# Substitutions in an antibody Fv modelled against a paired amphipathic helix protein

A target asparagine, set in a loop between helices, lay within reach of both antibody chains in the starting model. The target was a paired amphipathic helix protein from Trifolieae, possibly a single domain of it. Every structure and binding effect described here was predicted by computation, not measured.

Target sequence: MKRIYADRPVIDHAYVSEYMHKLKDRFLNAPHVFPSFINIVSSYLHGEKSFDVVIREVGLLFEGNGDDLIDELNNWFSS

Starting Fv: VH: EVQLVESGGGLVQPKGSLKLSCAASGFTLSRRYMNWVRQAPGKGLEWVARISSIYVDYVTYYADSVKDRFTISRDDSQSMLYLQMNNLKTEDTAMYYCVRTTPPYWGQGTSVTVSS VL: DIQMTQSPASLSASVGETVTITCRASGNINSFVAWFQQKQGKSPQLLVYNTNKLGDGVPSRFSGSGSGTQYSLKINSLQPEDFGSYYCQHSSLSSFTFGGGTKLEIK

Predicted structure:
Amino acid sequence: MKRIYADRPVIDHAYVSEYMHKLKDRFLNAPHVFPSFINIVSSYLHGEKSFDVVIREVGLLFEGNGDDLIDELNNWFSS
Amino acid sequence: EVQLVESGGGLVQPKGSLKLSCAASGFTLSRRYMNWVRQAPGKGLEWVARISSIYVDYVTYYADSVKDRFTISRDDSQSMLYLQMNNLKTEDTAMYYCVRTTPPYWGQGTSVTVSS
Amino acid sequence: DIQMTQSPASLSASVGETVTITCRASGNINSFVAWFQQKQGKSPQLLVYNTNKLGDGVPSRFSGSGSGTQYSLKINSLQPEDFGSYYCQHSSLSSFTFGGGTKLEIK
Repeated sequence: MKRIYADRPVIDHAYVSEYMHKLKDRFLNAPHVFPSFINIVSSYLHGEKSFDVVIREVGLLFEGNGDDLIDELNNWFSS
Repeated sequence: EVQLVESGGGLVQPKGSLKLSCAASGFTLSRRYMNWVRQAPGKGLEWVARISSIYVDYVTYYADSVKDRFTISRDDSQSMLYLQMNNLKTEDTAMYYCVRTTPPYWGQGTSVTVSS
Repeated sequence: DIQMTQSPASLSASVGETVTITCRASGNINSFVAWFQQKQGKSPQLLVYNTNKLGDGVPSRFSGSGSGTQYSLKINSLQPEDFGSYYCQHSSLSSFTFGGGTKLEIK
């Protein structure tokens, strides 16, 4: 998949692993959330969707139960 | 430190109107789903209304008991959440709480009494 | 709409006892369940979120469990400060529903 958007932040393994752990723990009783999140983020990493679209789709997926996790994504990409 | 401070409660007659305010500090209000929850004297907790964050375009949701009478709104530049209550009924008498969904945080409440 | 049926409505117990409060959902829920404590004249405080995760600063004598439609809050070795009201809560996009509450009183 070709990169469509320039200036994406460098994602290191430790950050991704820690974030994924927090996400799984948060939505332990909503098991569809983790696979759906992976699909949405994959679209961003492959340059298929803009960051704004990804954030909105993640926001809808989390249904108000992960605003802090969305903030973390937004702040990381905004810096 | 996170704070949510409700105000604007009071005594009002049936069919009257009242606007509640919630001043938020210690977090960025625009990035949070926010709720109003009420508790009638001696009763349990009842969700009233919810407004989503900037991430999902501030969509609003209402309990059936208040739909078409109450309006939730926000002014993120002033860090304020509001509940406009119209056509009030005696069953709307309650303590009203401003509530952040995630992480959960509750204000101290403001009291509304609807009585003739 | 999902409804949360909480039991018992009231409970008397002595300091040092272990108690369990139960909440049943009216249908399959795919969102997390939370438990709140409310002291007389105060606003509710978070105890447990996501079924079994303790809130910050919450003593380990509190624990949550459950799956499907059945969820529980367990309080081991009751302390004097544990008396008050307890509520379960379920949250989804369009559902922010509370159980009817349990008043926990000293025996």

Numbering is sequential along each chain and follows no antibody scheme. Binder residues are marked heavy or light, and all others belong to the target.

Initially, heavy T102, light F32 and light S91 surrounded that asparagine, N65. Heavy R31 and R32 faced D71, heavy Y55 lay against I55, I70 and N74, and heavy Y33 and light L93 flanked E63. Each trial was compared with the working design, the best so far.

## Trial 1

Predicted binding was about the same after heavy Y to W at position 33, heavy V to L at position 56 and light T to N at position 51. Heavy W33 added a hydrogen bond to D67 but left E63, and heavy L56 reached R56. Light hydrogen bonds to N29 and N65 disappeared, and the D71 salt bridge passed from heavy R32 to R31. Gains and losses may have cancelled.

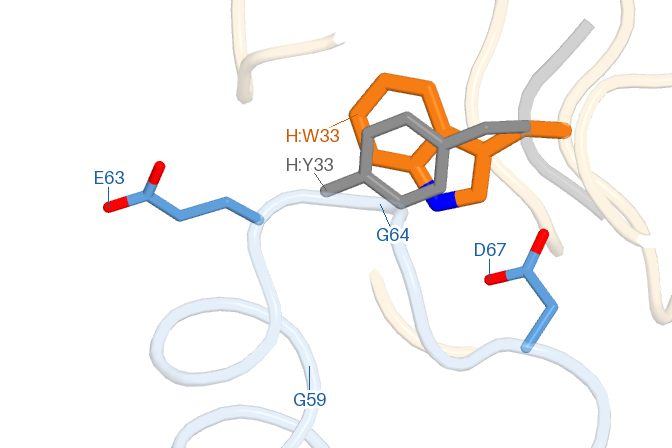
Heavy Y to W at position 33 near E63, G64 and D67, with the old side chain gray, the new one orange and target residues blue. Throughout, dashed lines are the polar contacts of just the one model drawn; the description keeps to bonds found in a majority of the models.

## Trial 2

Heavy T to S at position 101 was evaluated with light N to Y at position 30 and S to G at position 31. Computed binding matched the working design. Light Y30 rested on N29 and A30, but all the replaced residues had only grazed the target, so little was probably at stake.

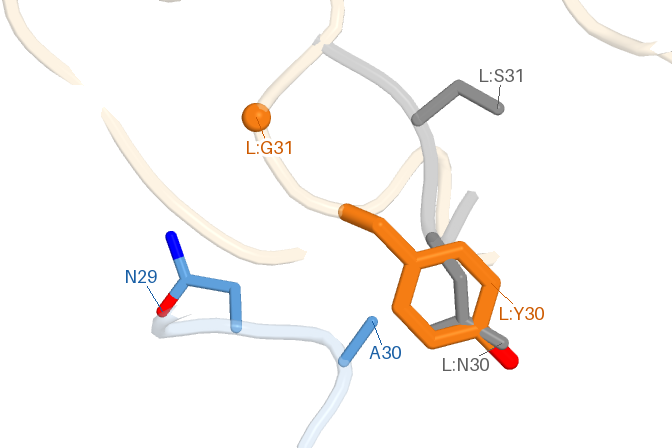
Light N to Y at position 30 and S to G at position 31 near N29 and A30, with the old binder laid onto the new pose.

## Trial 3

Modelling heavy R to H at position 32, with light S to N at position 91 and L to Y at position 93, suggested poorer binding. The variant could not be placed reliably. Histidine, shorter and mostly uncharged, was unlikely to reproduce the arginine's salt bridge to D71, although the light substitutions may also have contributed.

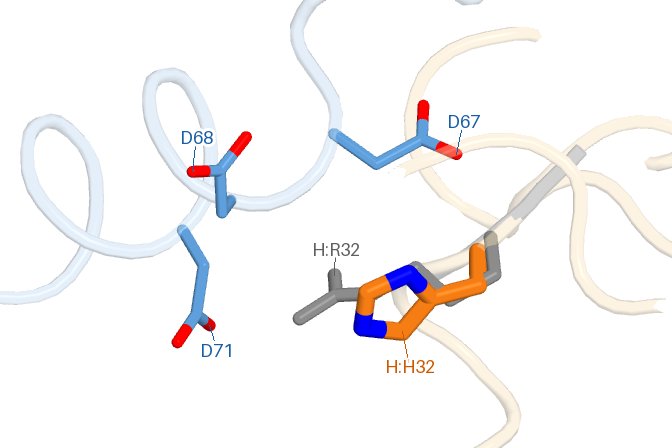
Heavy R to H at position 32 near D67, D68 and D71.

## Trial 4

The binder bearing light I to M at position 29, N to R at position 50 and L to M at position 93 was predicted to perform like the working design. Light R50 gave up hydrogen bonds to the D25 and R26 backbone and brought its positive charge near R26. Light M93 reached L60 but lost the backbone bond to E63, while light 29 stayed clear of the target. New contacts elsewhere, including light S31 with N29, may have compensated.

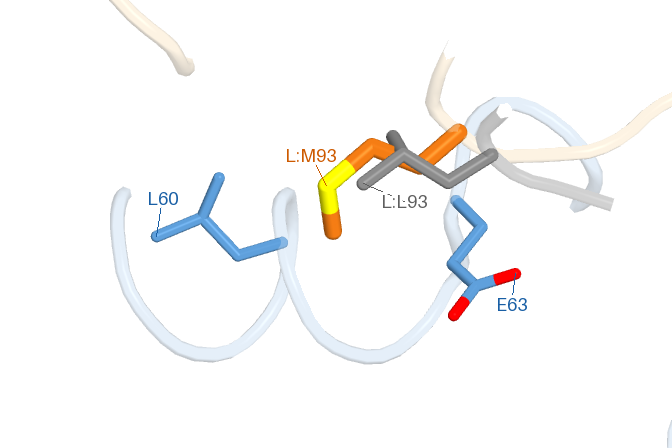
Light L to M at position 93 near L60 and E63.

## Trial 5

Predicted binding was far weaker after heavy R to E at position 32, Y to P at position 33 and Y to R at position 55. No dependable pose emerged. Glutamate would face the acidic D67 and D71, proline lacks a backbone NH for hydrogen bonding, and arginine would bring charge to I55 and I70. Any of these could have been responsible.

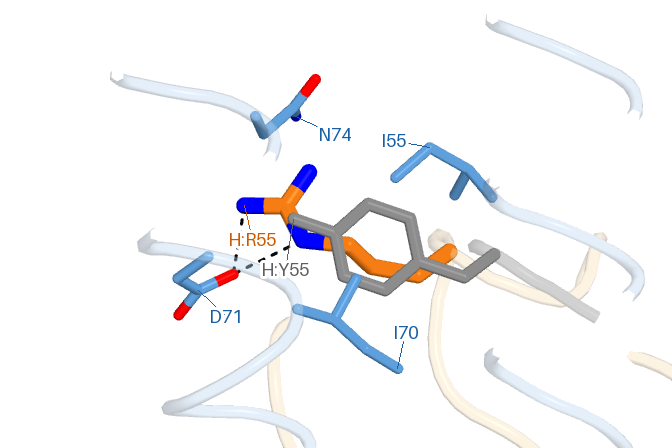
Heavy Y to R at position 55 near I55, I70, D71 and N74.

## Trial 6

Heavy R to N at position 31 and Y to D at position 55 were evaluated with light S to T at position 91. This binder was expected to bind much more weakly, and its placement was uncertain. Aspartate plausibly suited neither the nonpolar I55 and I70 nor the negative D71, while asparagine lacked the reach of heavy R31, which had bonded to N75.

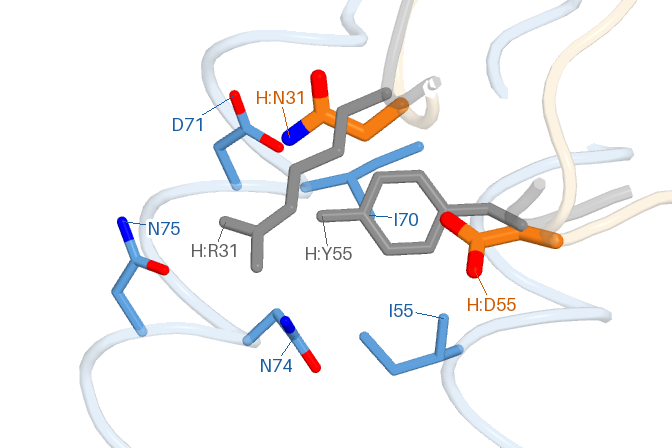
Heavy Y to D at position 55 and R to N at position 31 near I55, I70, D71 and N75, with the variant laid onto the earlier pose.

## Trial 7

Calculations on heavy R to Y at position 31 and R to S at position 32, with light L to T at position 93, pointed to poorer binding. The pose was unresolved. Removing both arginines, which had engaged D67, D71 and N75, may have left that helix poorly held.

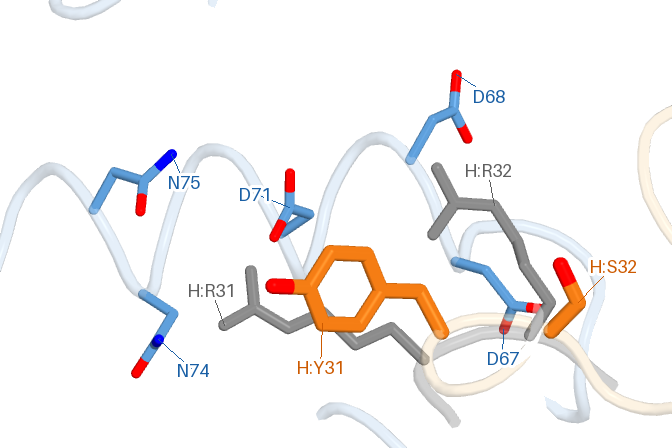
Heavy R to Y at position 31 and R to S at position 32 near D67, D71 and N75.

## Trial 8

The binder bearing heavy R to G at position 32, heavy R to L at position 50 and light F to I at position 32 underperformed the working design in the prediction. Its contacts could not be trusted. Glycine left no side chain to meet D71, and isoleucine removed the ring lying on F27 and N65. Heavy R50 had only skimmed E63.

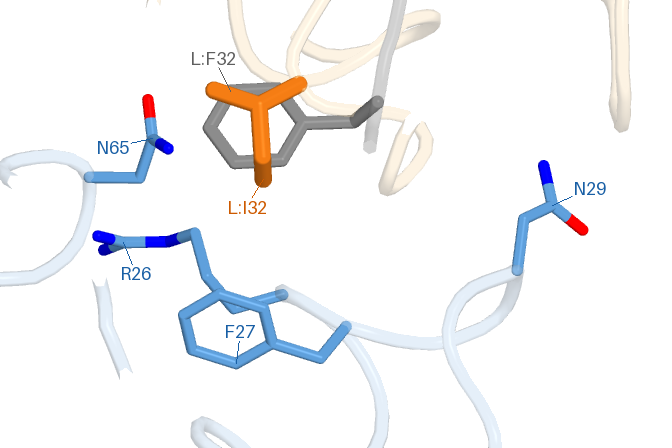
Light F to I at position 32 near F27 and N65.

## Trial 9

Predicted binding was stronger after light S to N at position 92 and L to A at position 93. Light A93 still touched E63, and their hydrogen bond now ran from backbone to backbone. Light N92 merely brushed E63 and N65. The smaller alanine may have let the main chains pair more closely, though neither substitution was tested alone. This became the working design.

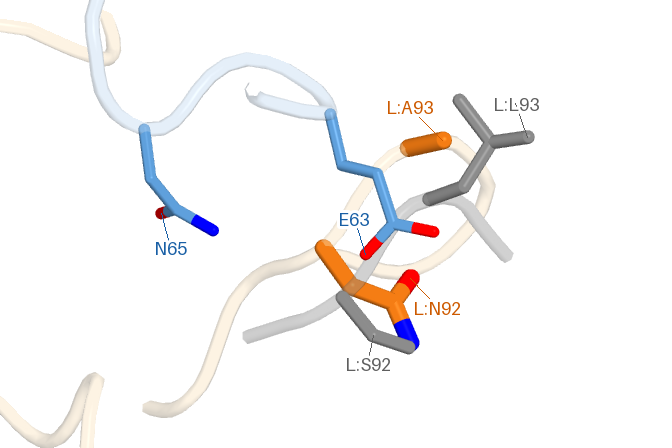
Light L to A at position 93 and S to N at position 92 near E63 and N65.

## Trial 10

Light K to H at position 53, S to Y at position 91 and A to H at position 93 were evaluated together. Computed binding fell far below the working design. The D25 salt bridge, which light K53 had made in that design, became a hydrogen bond. Light Y91 and H93 touched N65 and E63 but no longer hydrogen-bonded to them, suggesting that rings fitted poorly against this loop.

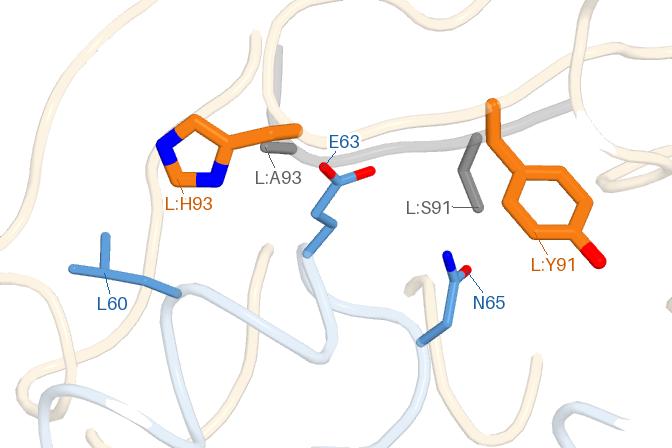
Light A to H at position 93 and S to Y at position 91 near L60, E63 and N65.

## Trial 11

Modelling heavy Y to K at position 33, with light S to T at position 31 and N to K at position 92, suggested much poorer binding. No reliable arrangement was found. Despite the acidic neighbours, lysine may have been a poor replacement for the flat ring covering E63 and G64, but the light substitutions confounded this reading.

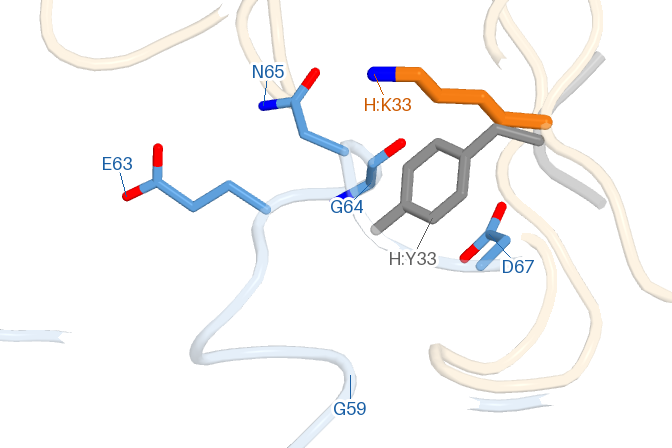
Heavy Y to K at position 33 near E63, G64 and D67.

## Trial 12

The binder bearing heavy R to Q at position 31, heavy R to N at position 32 and light S to Y at position 91 was predicted to fall far short of the working design. Its position remained uncertain. The shorter, neutral amides could not form a salt bridge with D71, and light Y91 had already accompanied lost N65 hydrogen bonds in trial 10.

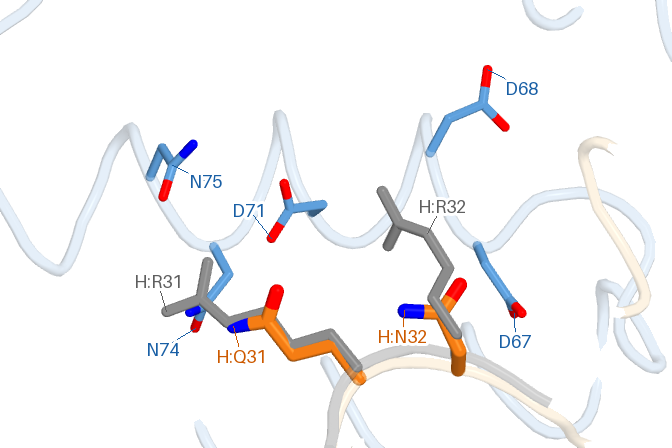
Heavy R to Q at position 31 and R to N at position 32 near D67, D71 and N75.

## Trial 13

Predicted binding was stronger after heavy R to Y at position 32, with light S to G at position 31 and K to R at position 53. Heavy Y32 exchanged the D71 salt bridge for a hydrogen bond and spread across D67, D68 and D71, so reach and coverage may have mattered more here than charge. Light R53 kept the D25 salt bridge, light G31 lost the bond to N29, and the heavy Y55 hydrogen bond moved from D71 to N74. All three substitutions were carried forward, their separate effects unknown.

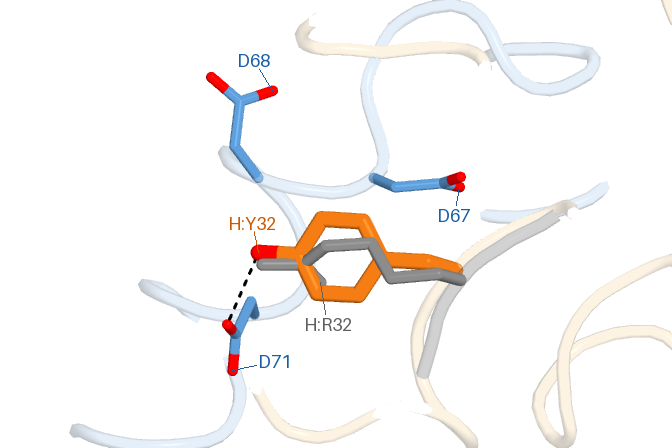
Heavy R to Y at position 32 near D67, D68 and D71.

## Trial 14

Light F to W at position 32 and S to N at position 91 were evaluated together. This binder was expected to bind about as strongly as the working design. Light W32 extended to A30 and E63, and light N91 added a hydrogen bond to the G64 backbone. The contacts did not explain the absence of a gain, and neither substitution was kept.

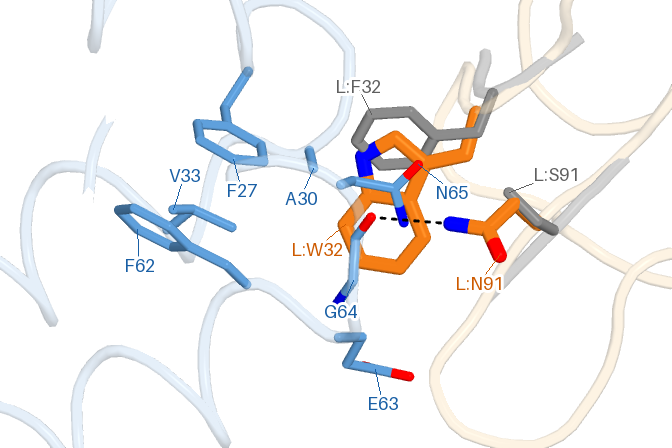
Light F to W at position 32 and S to N at position 91 near F27, A30, E63, G64 and N65.

## Trial 15

Calculations on heavy T to Y at position 102, with light G to T at position 31 and F to Y at position 32, indicated far poorer binding. Heavy Y102 reached R26 and D68 but lost the bond to the G64 backbone. Heavy Y32 also left D71, and light A93 lost its backbone pairing with E63. Since light Y32 retained its contacts and light T31 rested on N29, crowding by heavy Y102 was a plausible cause.

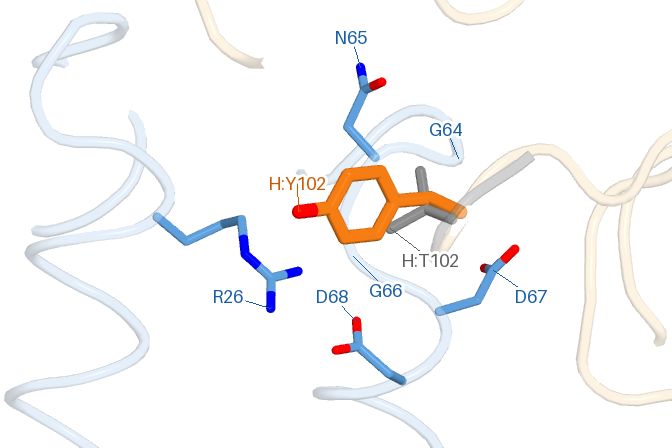
Heavy T to Y at position 102 near R26, G64, N65 and D68.

## Trial 16

The binder bearing heavy S to T at position 52, heavy Y to F at position 55 and light S to N at position 91 was predicted to outperform the working design, and replaced it. Heavy F55 stayed against I55, I70 and N74 without the hydrogen bond to N74, suggesting that the ring mattered more than the hydroxyl. Light N91 bonded to N65 and the G64 backbone, while heavy T52 made no lasting contact. Light N91 had also appeared in trials 3 and 14 without a gain, so its contribution was uncertain.

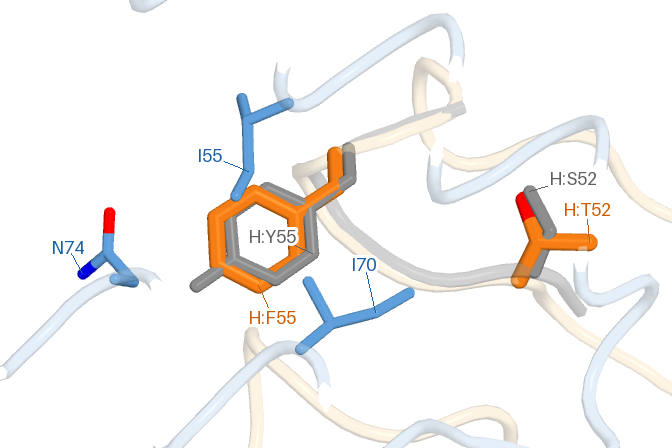
Heavy Y to F at position 55 and S to T at position 52 near I55, I70 and N74.

## Trial 17

Predicted binding was weaker after heavy Y to H at position 32, with light N to F at position 30 and F to Y at position 32. Heavy H32 touched only D67, giving up D68 and D71, and heavy Y33 lost its packing against D67. The light rings added contacts with H32 and A30 on the target, apparently too little to offset the shorter heavy side chain.

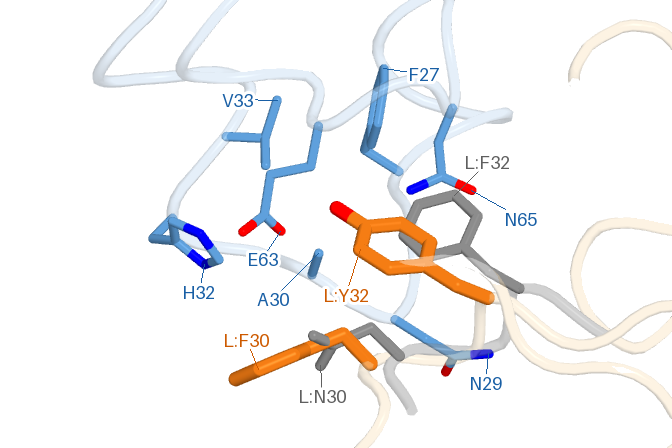
Light F to Y at position 32 and N to F at position 30 near F27, A30, target H32 and N65.

## Trial 18

Heavy Y to V at position 33 was evaluated with light R to Y at position 53. Computed binding was weaker than that of the working design. Heavy V33 kept the backbone bond to D67 but no longer covered E63, G64 or D67, and light Y53 could not form the D25 salt bridge. Either loss could have explained the decline.

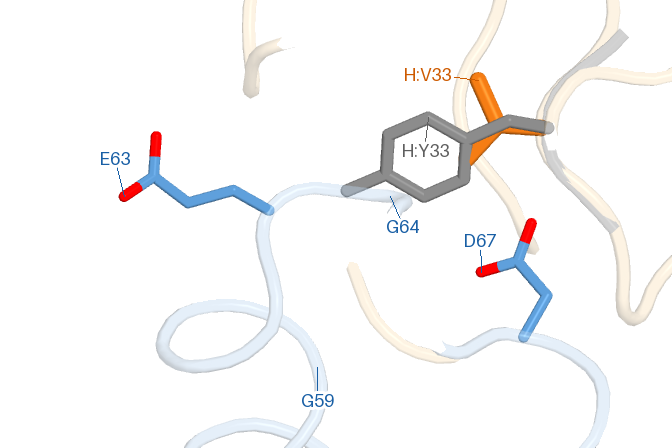
Heavy Y to V at position 33 near E63, G64 and D67.

## The final design and the target's preferences

The best design came from trial 16. It was predicted to bind far better than the start, with a confidently modelled interface. It carried heavy Y32, T52 and F55, and light G31, R53, N91, N92 and A93.

Final Fv: VH: EVQLVESGGGLVQPKGSLKLSCAASGFTLSRYYMNWVRQAPGKGLEWVARITSIFVDYVTYYADSVKDRFTISRDDSQSMLYLQMNNLKTEDTAMYYCVRTTPPYWGQGTSVTVSS VL: DIQMTQSPASLSASVGETVTITCRASGNINGFVAWFQQKQGKSPQLLVYNTNRLGDGVPSRFSGSGSGTQYSLKINSLQPEDFGSYYCQHNNASSFTFGGGTKLEIK

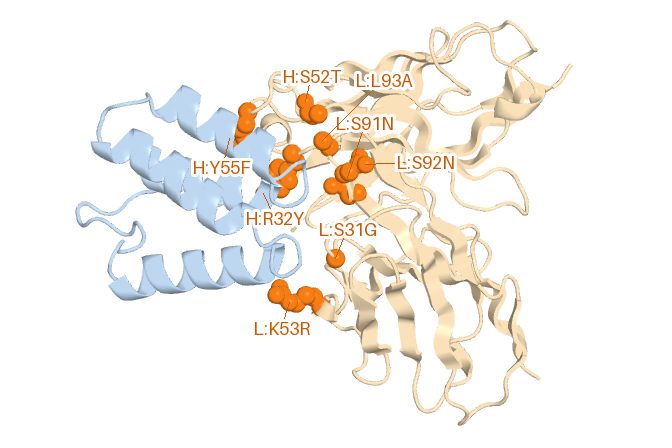
The whole final complex, with the target pale blue, the binder pale orange and side chains that differ from the start as orange spheres.

Because substitutions were made in groups, the preferences at individual positions remained inferences. Along the acidic helix, the predictions favored arginine at heavy 31 for D71 and N75, and a far-reaching hydrogen-bond donor at heavy 32, with tyrosine in the best design. They favored aromatic rings at heavy 33 over G64 and D67, at heavy 55 against I55 and I70, and at light 32 against F27 and N65.

At the E63 to N65 loop, the models preferred compact residues that preserved hydrogen bonds: threonine at heavy 102, asparagine or serine at light 91, and alanine at light 93. Salt bridges from light R53 to D25 and from heavy D57, never varied, to R56 completed the edges.

The predictions argued against charge at heavy 55, short or acidic side chains at heavy 32, and loss of the ring at heavy 33 or the positive charge at light 53. They also disfavored rings at heavy 102, light 91 and light 93, where added bulk could cost hydrogen bonds to the target loop.